# Mutations in a minibinder against a Toprim domain-containing protein

The binder, a 94-residue miniprotein, covers a surface of the Toprim domain-containing protein where polar and charged helical residues flank loops bearing a phenylalanine, glycines and a glutamate. All structures and effects on binding described here come from computation rather than experiment.

Target sequence: MNIAIIVEGKNDKSRLSRVLSSEIPIYCTFGTLSTNRIETLRKEIGNRHVYLFTDPDSSGRRIRGVLRDVFPDADHIYTRRGYSGVEGTPEEYLIQQLEKAGLQEYILYEKPLDPPT

Starting binder sequence: NNGGNGEPIDKKELKKIKKGLEKLYKIVKARPPIPEDEEKFESLLRKLVAVAEKSGYEHVYNKYESKTIDAYETDMAEAIEYLIIVIDELLALN

Binder helix 2 runs past target G9, K10, N11, F30, G31 and T32 and approaches target E87. Binder helix 3 meets target K10, F30, S34, N36 and R37. Each trial mutates the baseline, meaning the best design so far, and is compared with it.

## Trial 1: R46M

If R46M is applied to the binder, binding is predicted to go down. Binder R46 rests against target G31, whereas the methionine variant cannot be placed reliably. Arginine's polar tip may suit this glycine-bearing loop better than a hydrophobic one. R46 stays.

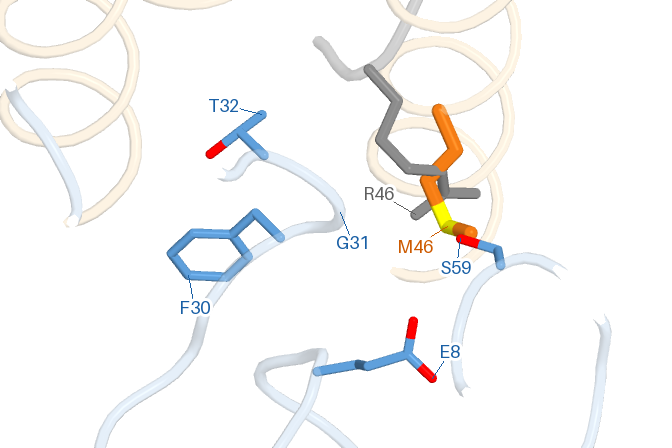
R46M near target F30, G31 and T32, with the old side chain in gray, the new one in orange and target residues in blue. Throughout, dashed lines are the polar contacts of just the one model drawn; the description keeps to bonds found in a majority of the models.

## Trial 2: I69M

The I69M variant's modelled grip on the target is looser than before. Binder I69 lies against target F30 and R37, but with methionine the binding geometry is uncertain. A compact, branched side chain may fit here better than a long, flexible one. I69 stays.

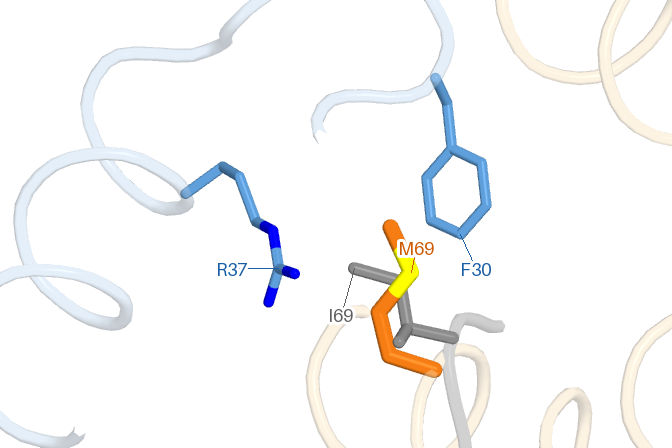
I69M beside target F30 and R37.

## Trial 3: E73A

Introducing E73A into the binder greatly decreases its predicted affinity. Binder E73 only grazes target K10, and the variant has no dependable bound model, so contacts alone do not explain a loss this large. Alanine may forfeit a longer-range attraction to the lysine. The mutation is dropped.

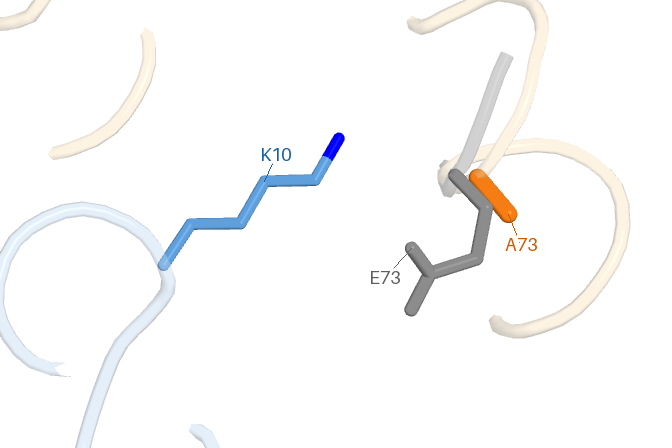
E73A overlaid on the baseline pose, near target K10.

## Trial 4: E38I, E39R, I69F and E73D

With E38I, E39R, I69F and E73D, interaction with the target is predicted to be favored. Binder E39 places a negative charge near target E87, and R39 turns that likely repulsion into a salt bridge. Binder position 38 shifts its contact from target K10 to N11. Binder F69 still meets target F30 and R37, while binder D73 remains at the edge of target K10.

The charge reversal is a plausible source of the gain, but no variant isolates it. All four mutations enter the baseline.

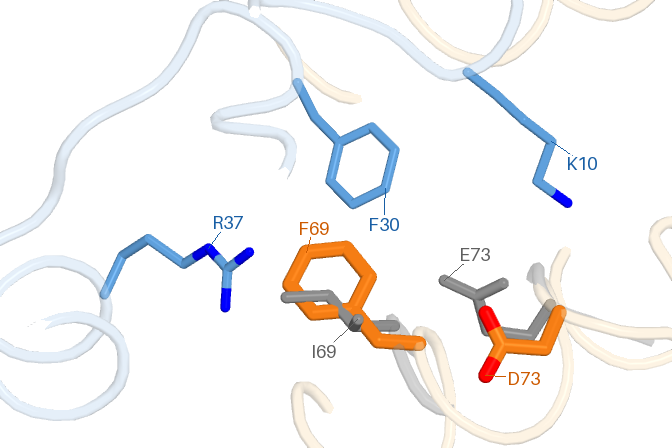
I69F and E73D with target K10, F30 and R37.

## Trial 5: P35E and K67Q

Consider P35E with K67Q. Relative to the baseline, computed affinity is neither appreciably raised nor lowered. Binder E35 keeps proline's backbone hydrogen bond with target N11 and adds packing against it, while binder position 67 has no lasting target contact in either form. A backbone bond may depend little on this side-chain exchange. Neither mutation is kept.

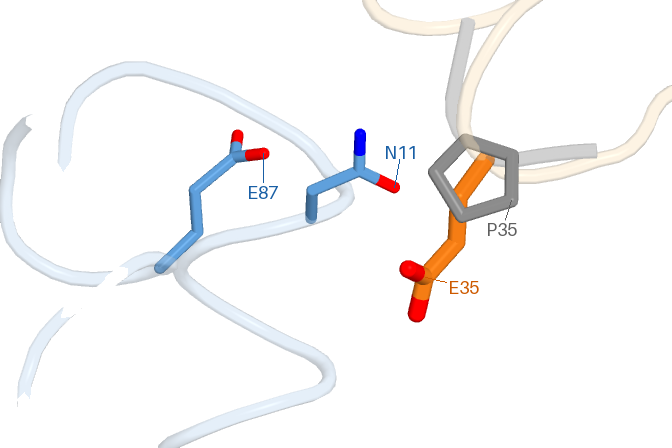
P35E near target N11 and E87.

## Trial 6: P35Y and I38T

In comparison to the baseline, the binder carrying P35Y and I38T shows a large loss of predicted affinity. Binder Y35 retains the backbone bond with target N11 and leans on target N11 and E87. Binder T38 touches target N11, as isoleucine does. These contacts do not account for the loss, and the two effects cannot be separated. The baseline stands.

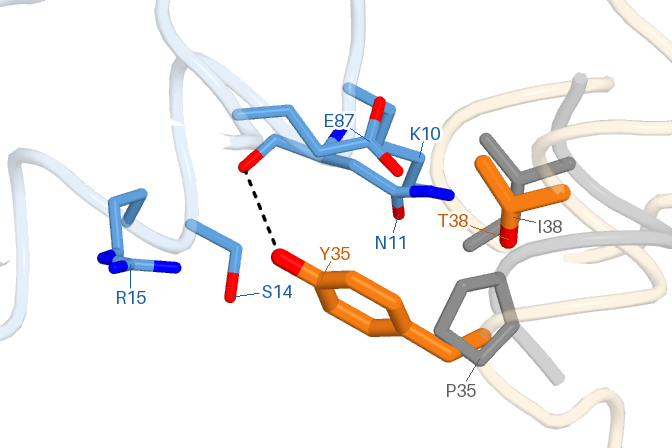
P35Y and I38T with target K10, N11 and E87.

## Trial 7: E53D and F69I

If E53D and F69I are applied, binding is expected to go up. Binder E53 brushes target S34, and the shorter aspartate makes no persistent contact. Binder I69 meets the same partners as phenylalanine, target F30 and R37. Isoleucine may fit them more comfortably, although E53D could also contribute. Both mutations are carried forward.

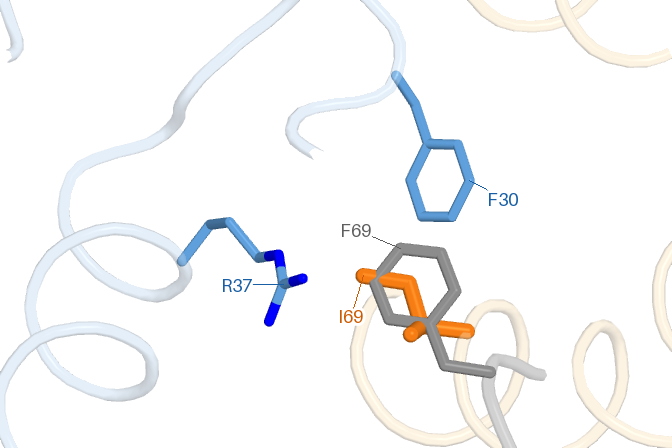
F69I beside target F30 and R37.

## Trial 8: I38N

The I38N variant's predicted grip is tighter than before. Binder I38 simply rests on target N11, whereas asparagine hydrogen-bonds to that residue and also lies against target K10. An amide can both donate and accept hydrogen bonds, which probably suits this polar patch better than a hydrocarbon does. N38 joins the baseline.

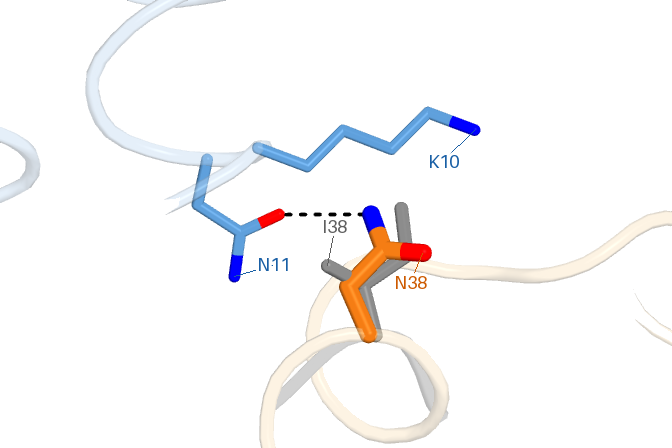
I38N with target K10 and N11.

## Trial 9: R39E, E42V, E65D and D73F

Introducing R39E, E42V, E65D and D73F sharply decreases computed affinity. In the baseline, binder R39 pairs with target E87, and binder E42 sits against target G9 and F30 while hydrogen-bonding to the target K10 backbone. Binder E65 hydrogen-bonds to target S34 and N36 and contacts target R37. Binder D73 by now has a backbone hydrogen bond with target K10.

The variant has no reliable placement. Renewed repulsion, lost carboxylates and a shorter reach at binder position 65 could each matter. None of the mutations is kept.

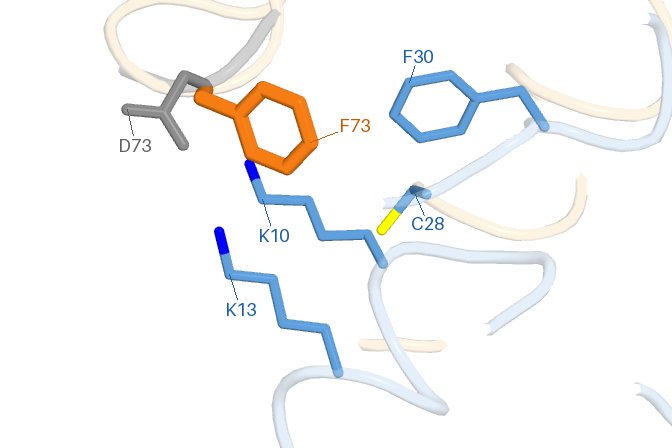
D73F overlaid on the baseline pose, near target K10, K13 and F30.

## Trial 10: R39H and E42H

With R39H and E42H, interaction is predicted to be strongly disfavored. The new contacts are unknown because the modelled complex is uncertain. Histidine, being mostly neutral, probably replaces neither the salt bridge from binder R39 to target E87 nor the carboxylate that binder E42 offers the target K10 backbone. The baseline is retained.

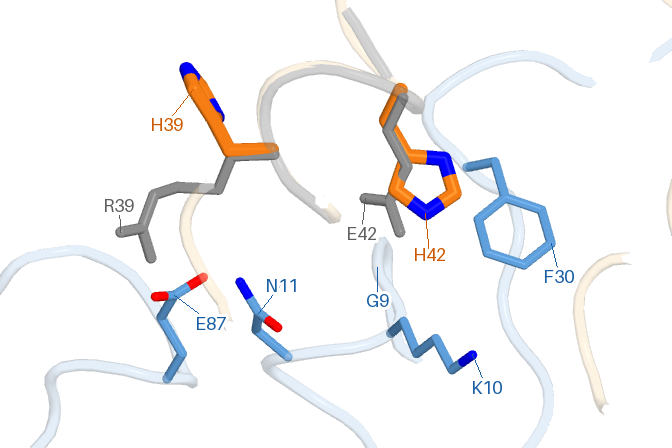
E42H and R39H overlaid on the baseline pose, with target G9, K10, F30 and E87.

## Trial 11: R46Y, N62T, I69M and Y72I

Consider R46Y, N62T, I69M and Y72I together. Relative to the baseline, modelled affinity is greatly lowered. Binder Y46 only skims target G31 and R62, giving up arginine's closer packing on the glycine. Binder T62 stays peripheral, near target S34 and N36, and binder M69 still meets target F30 and R37.

Binder I72 keeps tyrosine's contact with target F30 and its backbone bond with target K10, but no longer packs against that lysine. Binder D73 also loses its backbone bond there. A weaker hold around target K10 may explain part of the loss. All four mutations are discarded.

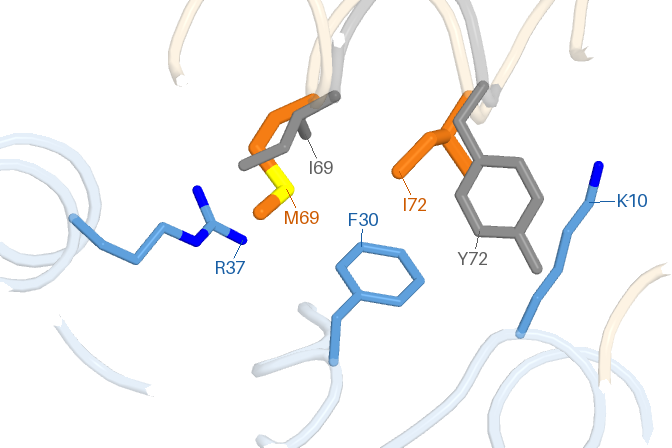
Y72I and I69M with target K10, F30 and R37.

## Trial 12: E42Y

Compared with the baseline, the binder carrying E42Y shows a large loss of computed affinity. The variant yields no trustworthy bound arrangement. Binder E42 fits against target G9 and F30 and bonds to the target K10 backbone, and a bulky, neutral ring probably cannot reproduce that geometry. E42 stays.

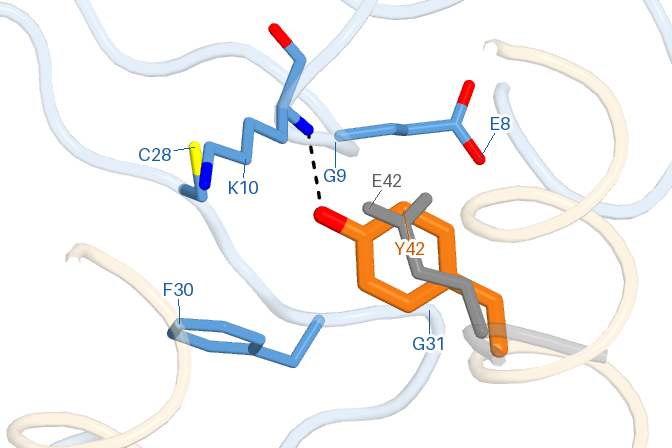
E42Y among target G9, K10, F30 and G31.

## Trial 13: I69Y

If I69Y is applied, binding is predicted to go down. Binder Y69 touches target F30 and R37, as isoleucine does, but binder E65 loses its packing against target R37. The larger ring may disturb that neighboring contact. I69 stays.

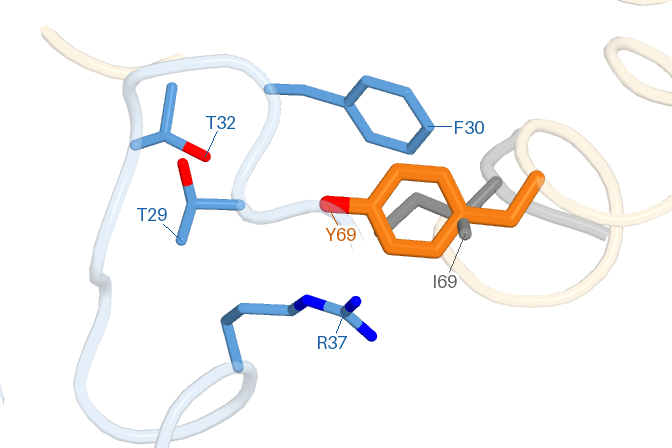
I69Y near target F30, T32 and R37.

## Trial 14: P35E and L45F

With P35E and L45F, the modelled grip is looser than before. Binder E35 again keeps the backbone bond and adds packing at target N11. Binder F45 contacts target F30, as L45 does in this baseline. Since P35E belongs to the neutral pair in trial 5, phenylalanine's bulk is a possible cause, but it is not tested alone. Neither mutation is kept.

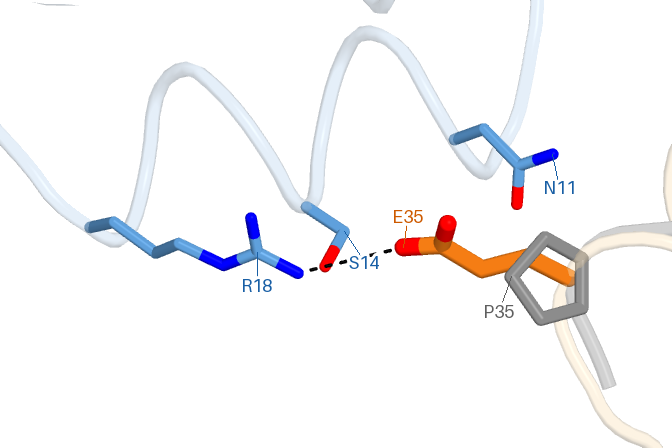
P35E with target N11, S14 and R18.

## Trial 15: N38W, E42L, N62T and E65H

Introducing N38W, E42L, N62T and E65H greatly decreases expected affinity. The variant cannot be positioned with confidence. It replaces the binder side chains that hydrogen-bond to target N11, the K10 backbone, S34 and N36, whereas binder N62 only brushes target S34. Disruption of those bonds is a reasonable explanation. The baseline stands.

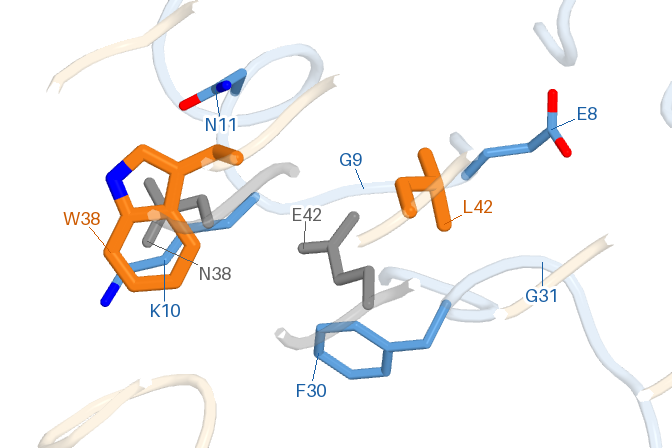
E42L and N38W with target G9, K10, N11 and F30.

## Trial 16: N38R, R39K, R46N and E65K

With N38R, R39K, R46N and E65K, interaction is computed to be strongly disfavored. No dependable complex emerges. Binder R38 and K65 would replace hydrogen-bonding residues with positive charges near target K10 and R37, respectively, and may be repelled. The shorter binder K39 and N46 might also fall short of target E87 and G31. None is carried forward.

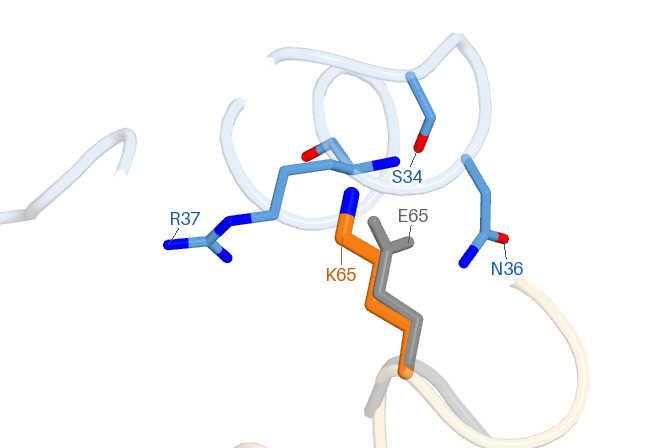
E65K overlaid on the baseline pose, beside target S34, N36 and R37.

## The design carrying E38N, E39R, E53D and E73D

The best design overall is the baseline from trial 8. Its predicted binding is far better than that of the start, and its interface is modelled with confidence.

Final binder sequence: NNGGNGEPIDKKELKKIKKGLEKLYKIVKARPPIPEDNRKFESLLRKLVAVADKSGYEHVYNKYESKTIDAYDTDMAEAIEYLIIVIDELLALN

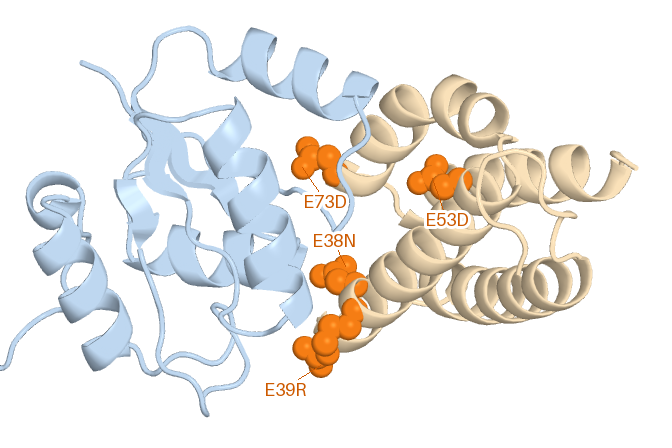
The whole final complex, with the target in pale blue, the binder in pale orange and side chains that differ from the start as orange spheres.

## What this target wants from a binder

On binder helix 2, the predictions favor asparagine at 38 to hydrogen-bond with target N11, and glutamate at 42 to meet the target K10 backbone. Arginine at 39 complements target E87, although its support comes only from combined mutations. Binder L45, R46 and V49 cover target F30, G31 and T32, with arginine preferred to methionine at 46.

On binder helix 3, they favor isoleucine at 69 against target F30 and R37, and an acidic residue at 73 near target K10. Binder E65 bonds to target S34 and N36, and binder Y72 spans target K10 and F30, though neither is mutated alone.

The predictions argue directly against tyrosine at binder position 42, methionine at 46, methionine or tyrosine at 69, and alanine at 73. More tentatively, they discourage facing target K10, R37 or E87 with a like charge, or trading hydrogen-bonding side chains for hydrophobic bulk.